Shaping a minibinder against NosL

Our target is the nitrous oxide reductase accessory protein NosL from Shewanella: MKTTANLFRLRPWLAALLSGALLAGCGGEPQSQSQRLPVALERGDECHLCGMLIGTFPGPKGELYTKDSDRVKKFCSTRDLFSFLLDPEYLHQVKEVYVHDMGKSPWENPADDSFIDARSAWYVLGSTRDGAMGHTLASFGTEAAARSFMERFGGEVYRFEEIRLDML

Our starting design is a minibinder of 76 residues: SILKHKLASTEIKIYETKQLIERHKKLYREVAKSGDPWAEEKLALIGRLIIKNQIALILYQELRRILIILIKIFEQ

Co-folded model of the target and the binder:
Amino acid sequence: MKTTANLFRLRPWLAALLSGALLAGCGGEPQSQSQRLPVALERGDECHLCGMLIGTFPGPKGELYTKDSDRVKKFCSTRDLFSFLLDPEYLHQVKEVYVHDMGKSPWENPADDSFIDARSAWYVLGSTRDGAMGHTLASFGTEAAARSFMERFGGEVYRFEEIRLDML
Amino acid sequence: SILKHKLASTEIKIYETKQLIERHKKLYREVAKSGDPWAEEKLALIGRLIIKNQIALILYQELRRILIILIKIFEQ
């Protein structure tokens, strides 16, 4: 590369690259390098909270990542997921959180491709549908699916930020 | 404070651990009566989890005691 001439030719492109990077950085969703994805559940997977085999239970499962590790934490139920992430020790360490969308998957065997962002989901608490080791939260990608579930099985609809430890 | 935050988290851990022990004891009894062809393996896992959590409960209770003392010493 020629010294001075090539440096001047690159400056307009550097400004365009920096501008493009700023726009991509402001876009949020396109920031895939900072967002870790849900992973498939395997038969031998153990719940991070309770230690039981996740595949032995019906109902929505949970996954999350923390700031300090790229290893996903897997949960046999949304109840166990929220018990972990609402603990004051972990509350500010938790980053990406995922739950099954039960509007897209059967209750008895939720599909790996039905994981959705837990912070954007709707939840039904107090329904008659049980998950791992008893009561759990049904999770949905839409309010309509959550309300349809509530009409069939009882309970009340909540958003992520409304869920408290004392509700679990 | 950092110490009070740790104490609050430790108290939640104690509660959760007690609940896990009781949930696992209930599941142990149910599996023991079930006739499940995999009952032996399931009971062995549940039994290890009960013991693990009983030990963890003792440790969390000691940590709670230590944190209370440290808060009294350093946050007077």

The site is mostly loops. On one side, the target's Leu49, Cys50, Gly51, Met52 and Leu53 form a largely nonpolar surface with Phe57 and Met133, bordered by Glu46. On the other, its acidic Asp87 and Glu89 lie among Pro88, Tyr90 and Leu165, while a helix contributes Arg79, Asp80 and Ser83. The binder lays helix 1 across the site and brings helix 2 against the target's Gly51 and Met52. Every structure and binding effect here is computed, and however believable, none has been measured.

Step 1. We begin with L20F/R23K, in helix 1. The binder's Leu20 rests on target Cys50, while its Arg23 pairs with the target's Asp80, touches Met133 and lies near Arg79. Predicted affinity is lower, so the starting design remains the current lead. The variant cannot be placed reliably, and we cannot tell which mutation is responsible.

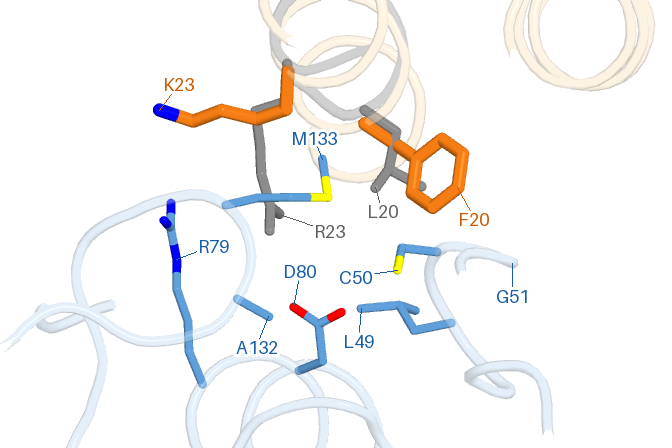
L20F/R23K overlaid on the earlier pose near target Cys50, Asp80 and Met133, with old side chains gray, new ones orange and target residues blue. Each close-up shows one of several predicted models, with close polar atoms joined by dashes; the discussion ignores those that don't recur across predictions.

Step 2. K6N replaces a helix 1 lysine that forms a salt bridge with target Glu89. The mutation is predicted to impair binding, and we leave it behind. No dependable pose emerges, but neutral asparagine cannot supply the charge pairing, which may explain the loss.

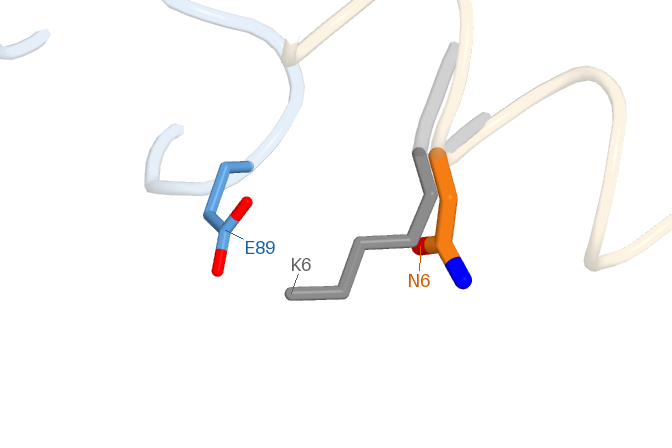
K6N overlaid on the earlier pose beside target Glu89.

Step 3. E75G alters a loop residue near the binder's end that has no lasting contact with NosL. Predicted affinity is about the same, and Glu75 stays. Glycine does not engage the target either, so this position probably lies outside the interface.

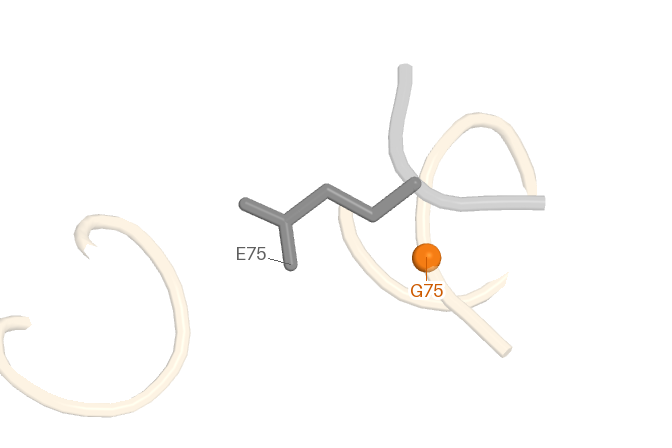
E75G, with no target residue close enough to draw.

Step 4. I12V/L45R involves two helices. In helix 1, Ile12 lies against the target's Pro88 and Leu165; in helix 2, Leu45 leans on target Met52. The modelled interface improves greatly, and this becomes the current lead. Val12 meets the target's Asp87 and Leu165. Arg45 forms a salt bridge with the target's Glu46, hydrogen-bonds to its Gly51 backbone and lies along its Leu53. Those polar contacts are a tempting explanation, but the mutations arrive together and neither can claim the credit.

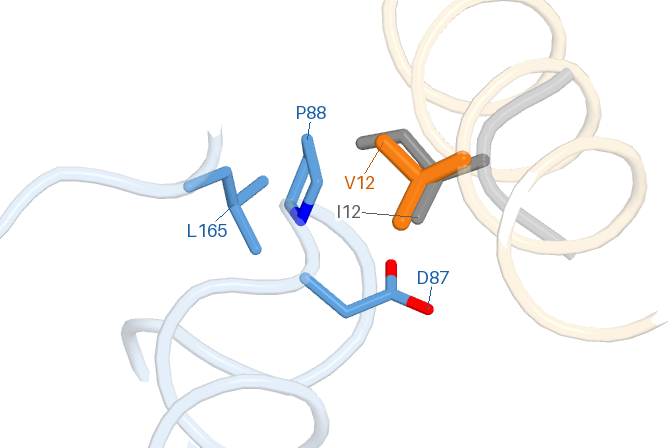
I12V with target Asp87, Pro88 and Leu165.

Step 5. L27Y changes a helix 1 leucine that now touches the target's Met52 and Phe57. It is predicted to be advantageous, and we carry it forward. Tyr27 keeps those partners and reaches target Met133, which the binder's Arg23 relinquishes. The broad ring probably covers this methionine and phenylalanine patch more fully.

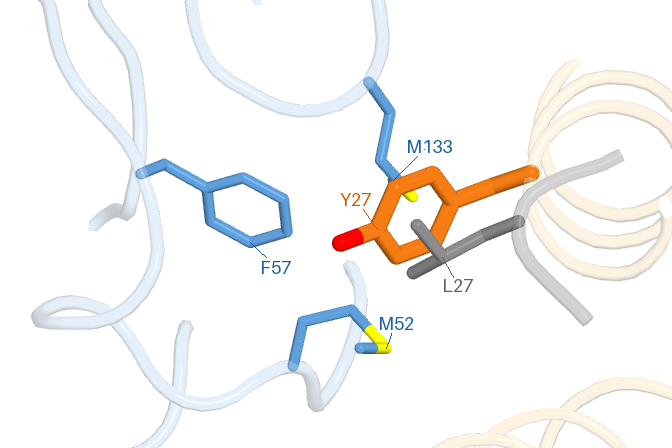
L27Y with target Met52, Phe57 and Met133.

Step 6. Consider K13R, in helix 1, where lysine pairs with the target's Asp87 and Glu89 and hydrogen-bonds to its Tyr90. The mutation is expected to reduce affinity, so Lys13 stays. Arginine holds Asp87 and Tyr90 but lets go of Glu89. The binder's Lys6 picks up that acid, and its His5 bonds to the backbone of target Pro88, apparently without compensating. Lysine may simply fit better between the acids.

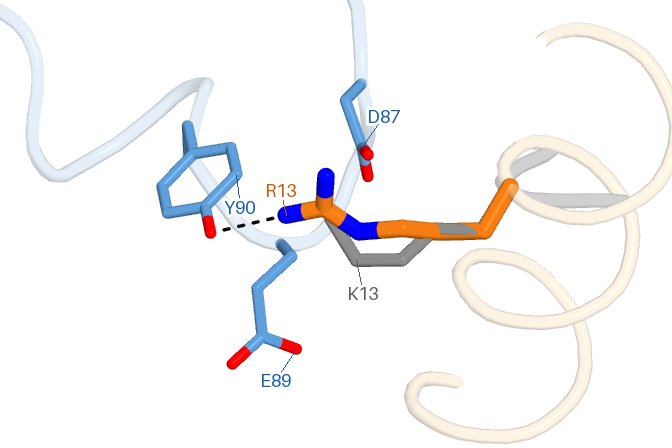
K13R with target Asp87, Glu89 and Tyr90.

Step 7. L49V concerns the binder's own Leu49, in helix 2, which covers the target's Gly51 and Met52. Predicted affinity is much lower, and we keep leucine. Valine only grazes that loop, and the binder's His24 loses its hydrogen bond to the backbone of target Cys50. Because glycine offers no side chain, the binder probably needs leucine's reach to close the gap.

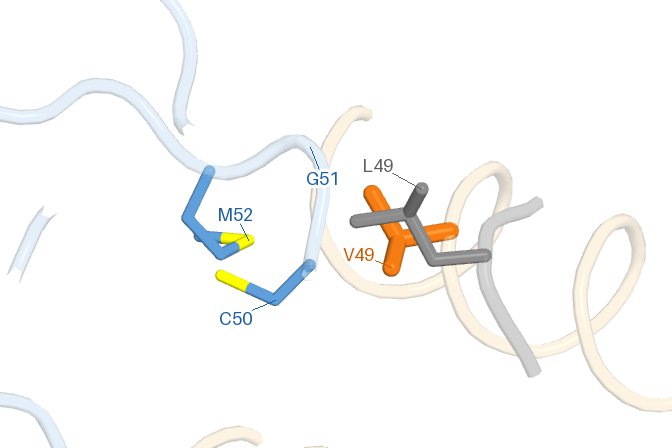
L49V with target Cys50, Gly51 and Met52.

Step 8. L20Y puts tyrosine in place of the helix 1 leucine resting on target Cys50. This is predicted to be severely damaging, and the current lead stands. There is no trustworthy pose to inspect, though a rigid ring may be too bulky here.

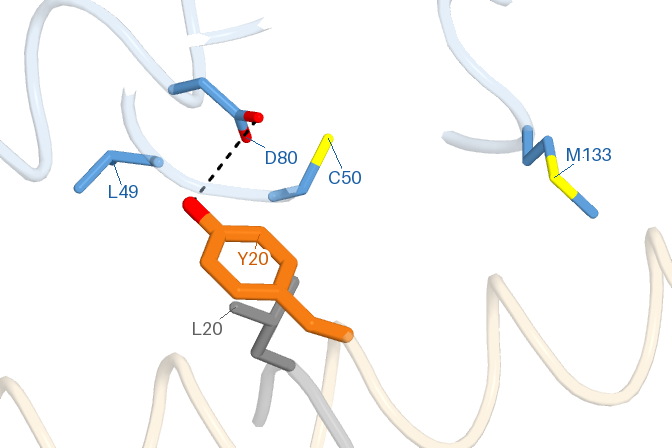
L20Y with target Leu49, Cys50, Asp80 and Met133.

Step 9. S9T adds a methyl group to a helix 1 serine that, in the current lead, only brushes the target's Asp87 and Glu89. The modelled interface deteriorates, so serine remains. Threonine has just a faint contact with Glu89. The contacts explain little, although branching near the backbone tends to suit helices poorly.

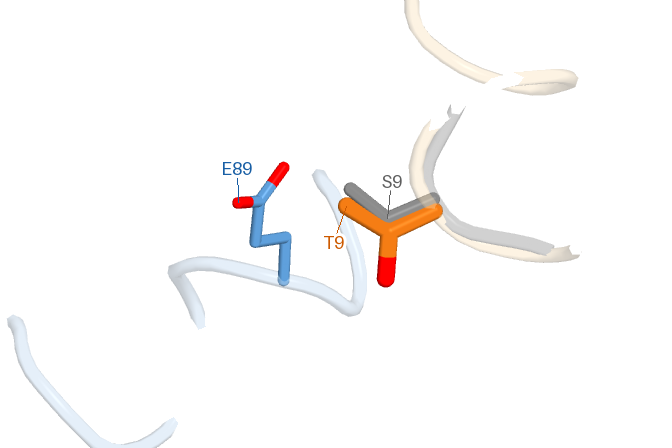
S9T near target Glu89, with the earlier binder overlaid on the new pose.

Step 10. S9E places an acid at that same position, at the fringe of the target's Asp87 and Glu89. It is predicted to be tolerated, without a gain, and is not adopted. Glutamate skims target Pro88, and the binder's Lys13 loses its hydrogen bond to target Tyr90. Perhaps the long side chain can hold its charge clear of the target's acids.

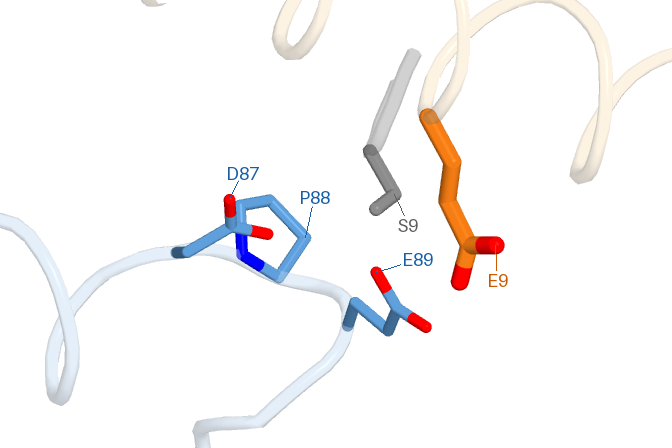
S9E with target Asp87, Pro88 and Glu89.

Step 11. S9D swaps the same serine, beside the same target acids, for aspartate. This is expected to reduce affinity sharply, and Ser9 stays. The contacts change just as they do with glutamate, so they cannot explain the difference. Aspartate is a poorer helix former, and its shorter side chain may be less able to escape repulsion.

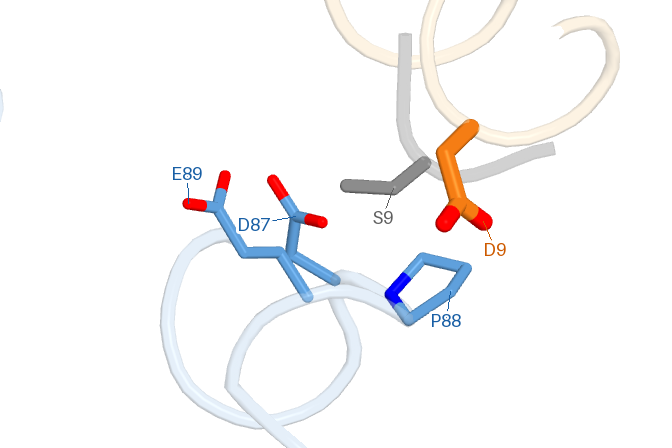
S9D with target Asp87, Pro88 and Glu89.

Step 12. Y27I replaces the helix 1 ring lying over the target's Met52, Phe57 and Met133. The mutation is predicted to impair binding, and we retain tyrosine. Isoleucine loses Phe57 and scarcely reaches the methionines, while contacts shift elsewhere on both helices. Taken with leucine, this suggests that the patch rewards reach and breadth beyond mere hydrophobicity.

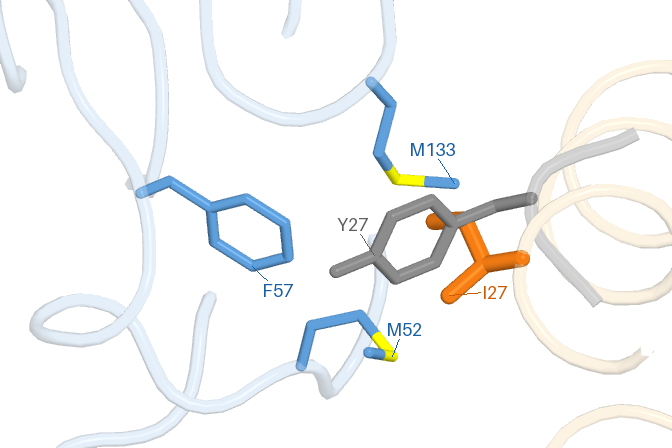
Y27I with target Met52, Phe57 and Met133.

Step 13. Now L20F comes alone, replacing the helix 1 leucine against target Cys50. Predicted affinity is far lower, so Leu20 remains. As with tyrosine, the binder finds no reliable placement, which points to the ring's bulk more than to a hydroxyl. This mutation could account for step 1, though the effect of R23K alone is unknown.

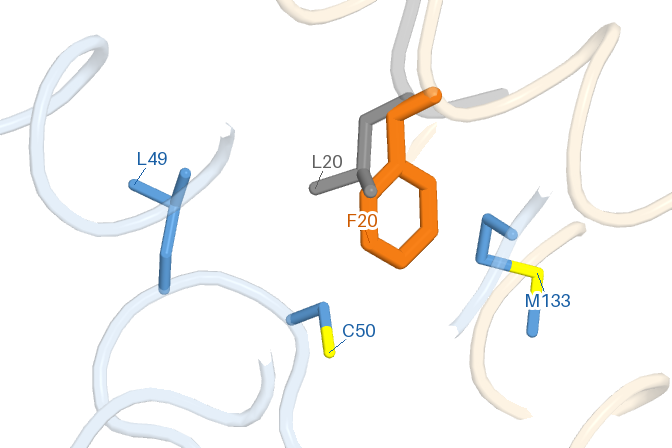
L20F with target Leu49, Cys50 and Met133.

Step 14. E16V changes a helix 1 glutamate that sits close to target Asp87. It is expected to enhance affinity greatly, and it joins the current lead. Valine nestles against the target's Leu49 and Ser83. The binder's His5 and Ser9 also engage target Pro88, and its Tyr15 meets target Leu165, although Lys13 gives up its bond to target Tyr90. Trading charge repulsion for nonpolar contact probably lets the helix settle more snugly.

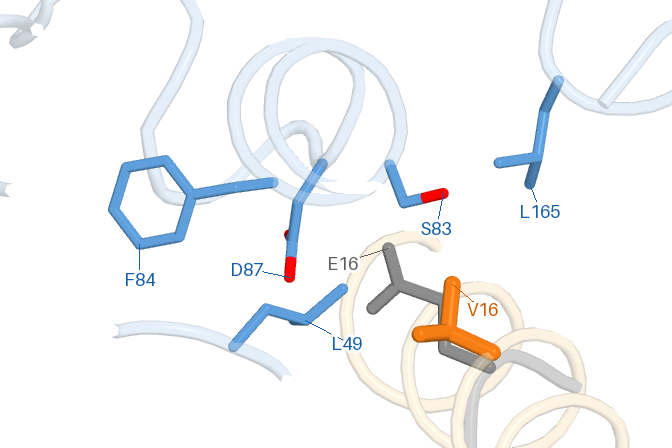
E16V with target Leu49, Ser83 and Asp87.

Step 15. Take Q19F/R45H. Gln19, in helix 1, hydrogen-bonds to the backbone of target Leu168; Arg45, in helix 2, engages the target's Glu46, Gly51, Met52 and Leu53. Predicted affinity hardly changes, and neither mutation is kept. Phe19 lies against target Arg79, while His45 retains Gly51 and Met52 but loses Glu46 and Leu53. The binder's Arg23 and His24 also shed contacts. Gains may offset losses, or the salt bridge may matter little; we cannot separate these readings.

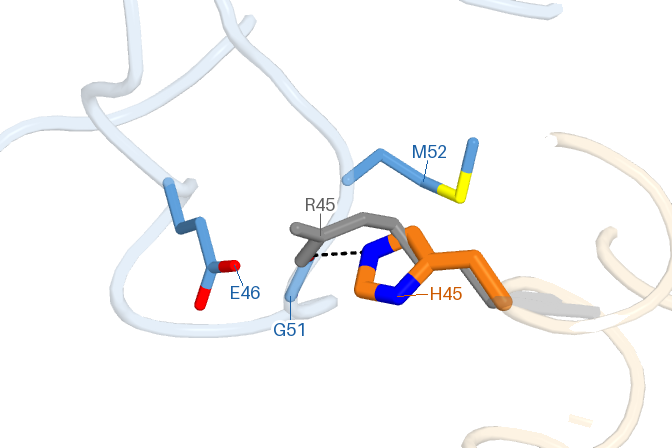
R45H near target Glu46, Gly51 and Met52, with the earlier binder overlaid on the new pose.

Step 16. I46V shortens a helix 2 residue touching target Met52. The modelled interface is about as good as before, and Ile46 stays. Valine still reaches Met52, which probably suffices, even though the binder's His24 loses its bond to the backbone of target Cys50. That bond alone therefore seems unlikely to explain step 7.

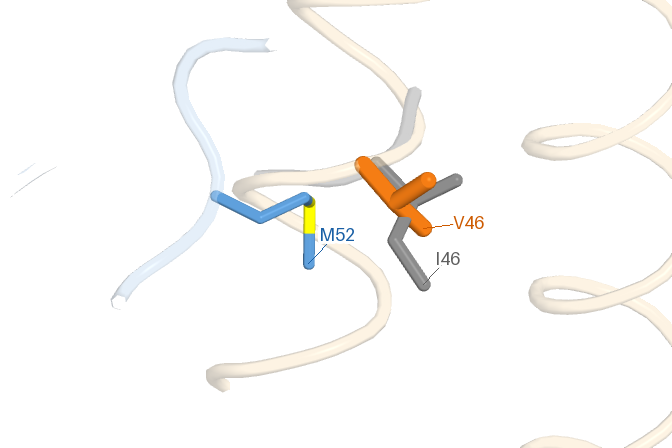
I46V with target Met52.

Step 17. H5V replaces a histidine early in helix 1 that rests on target Pro88 and hydrogen-bonds to its backbone. The mutation is predicted to be tolerated, with no advantage, so the current lead holds. Valine makes only glancing contact with Pro88, and the binder's Ser9 no longer rests on it. These peripheral contacts appear to contribute little.

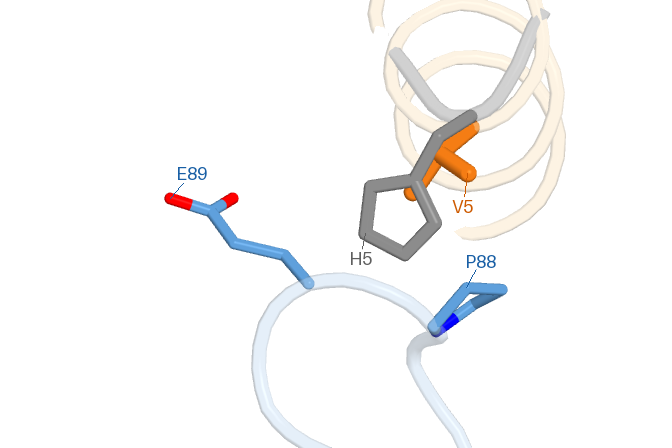
H5V with target Pro88 and Glu89.

The best design overall carries I12V/E16V/L27Y/L45R, and its predicted affinity is far higher than that of the starting design: SILKHKLASTEVKIYVTKQLIERHKKYYREVAKSGDPWAEEKLARIGRLIIKNQIALILYQELRRILIILIKIFEQ

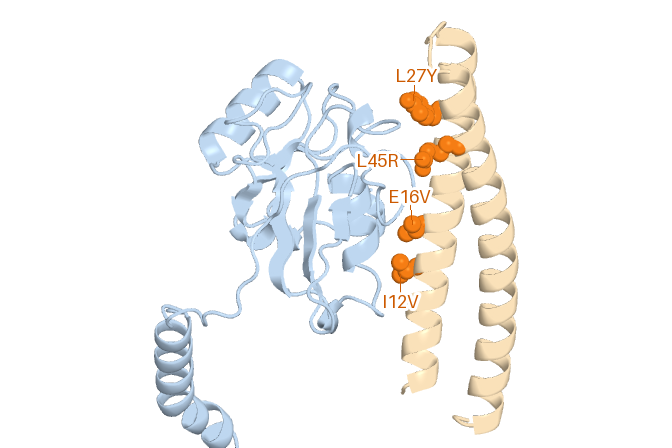
The whole final complex, with the target pale blue, the binder pale orange and side chains that differ from the start as orange spheres.

So what does NosL want from a binder? The predictions favor a closely fitted nonpolar core: a compact, uncharged valine at position 16 against the target's Leu49 and Ser83, leucine at 20 on its Cys50, tyrosine at 27 across its Met52, Phe57 and Met133, and leucine at 49 over its Gly51. Around that core, they favor lysine at 13 between the target's Asp87 and Glu89, and the binder's Val12 and Arg45, whose benefit is seen only as a pair. The binder's Arg23 and His24 add polar contacts to the target's Asp80 and Cys50, though neither is tested alone.

The predictions argue against aromatic rings at binder position 20, glutamate at 16, shorter branched residues at 27 or 49, arginine at 13, asparagine at 6, and aspartate or threonine at 9. They leave some freedom at positions 5, 46 and 75.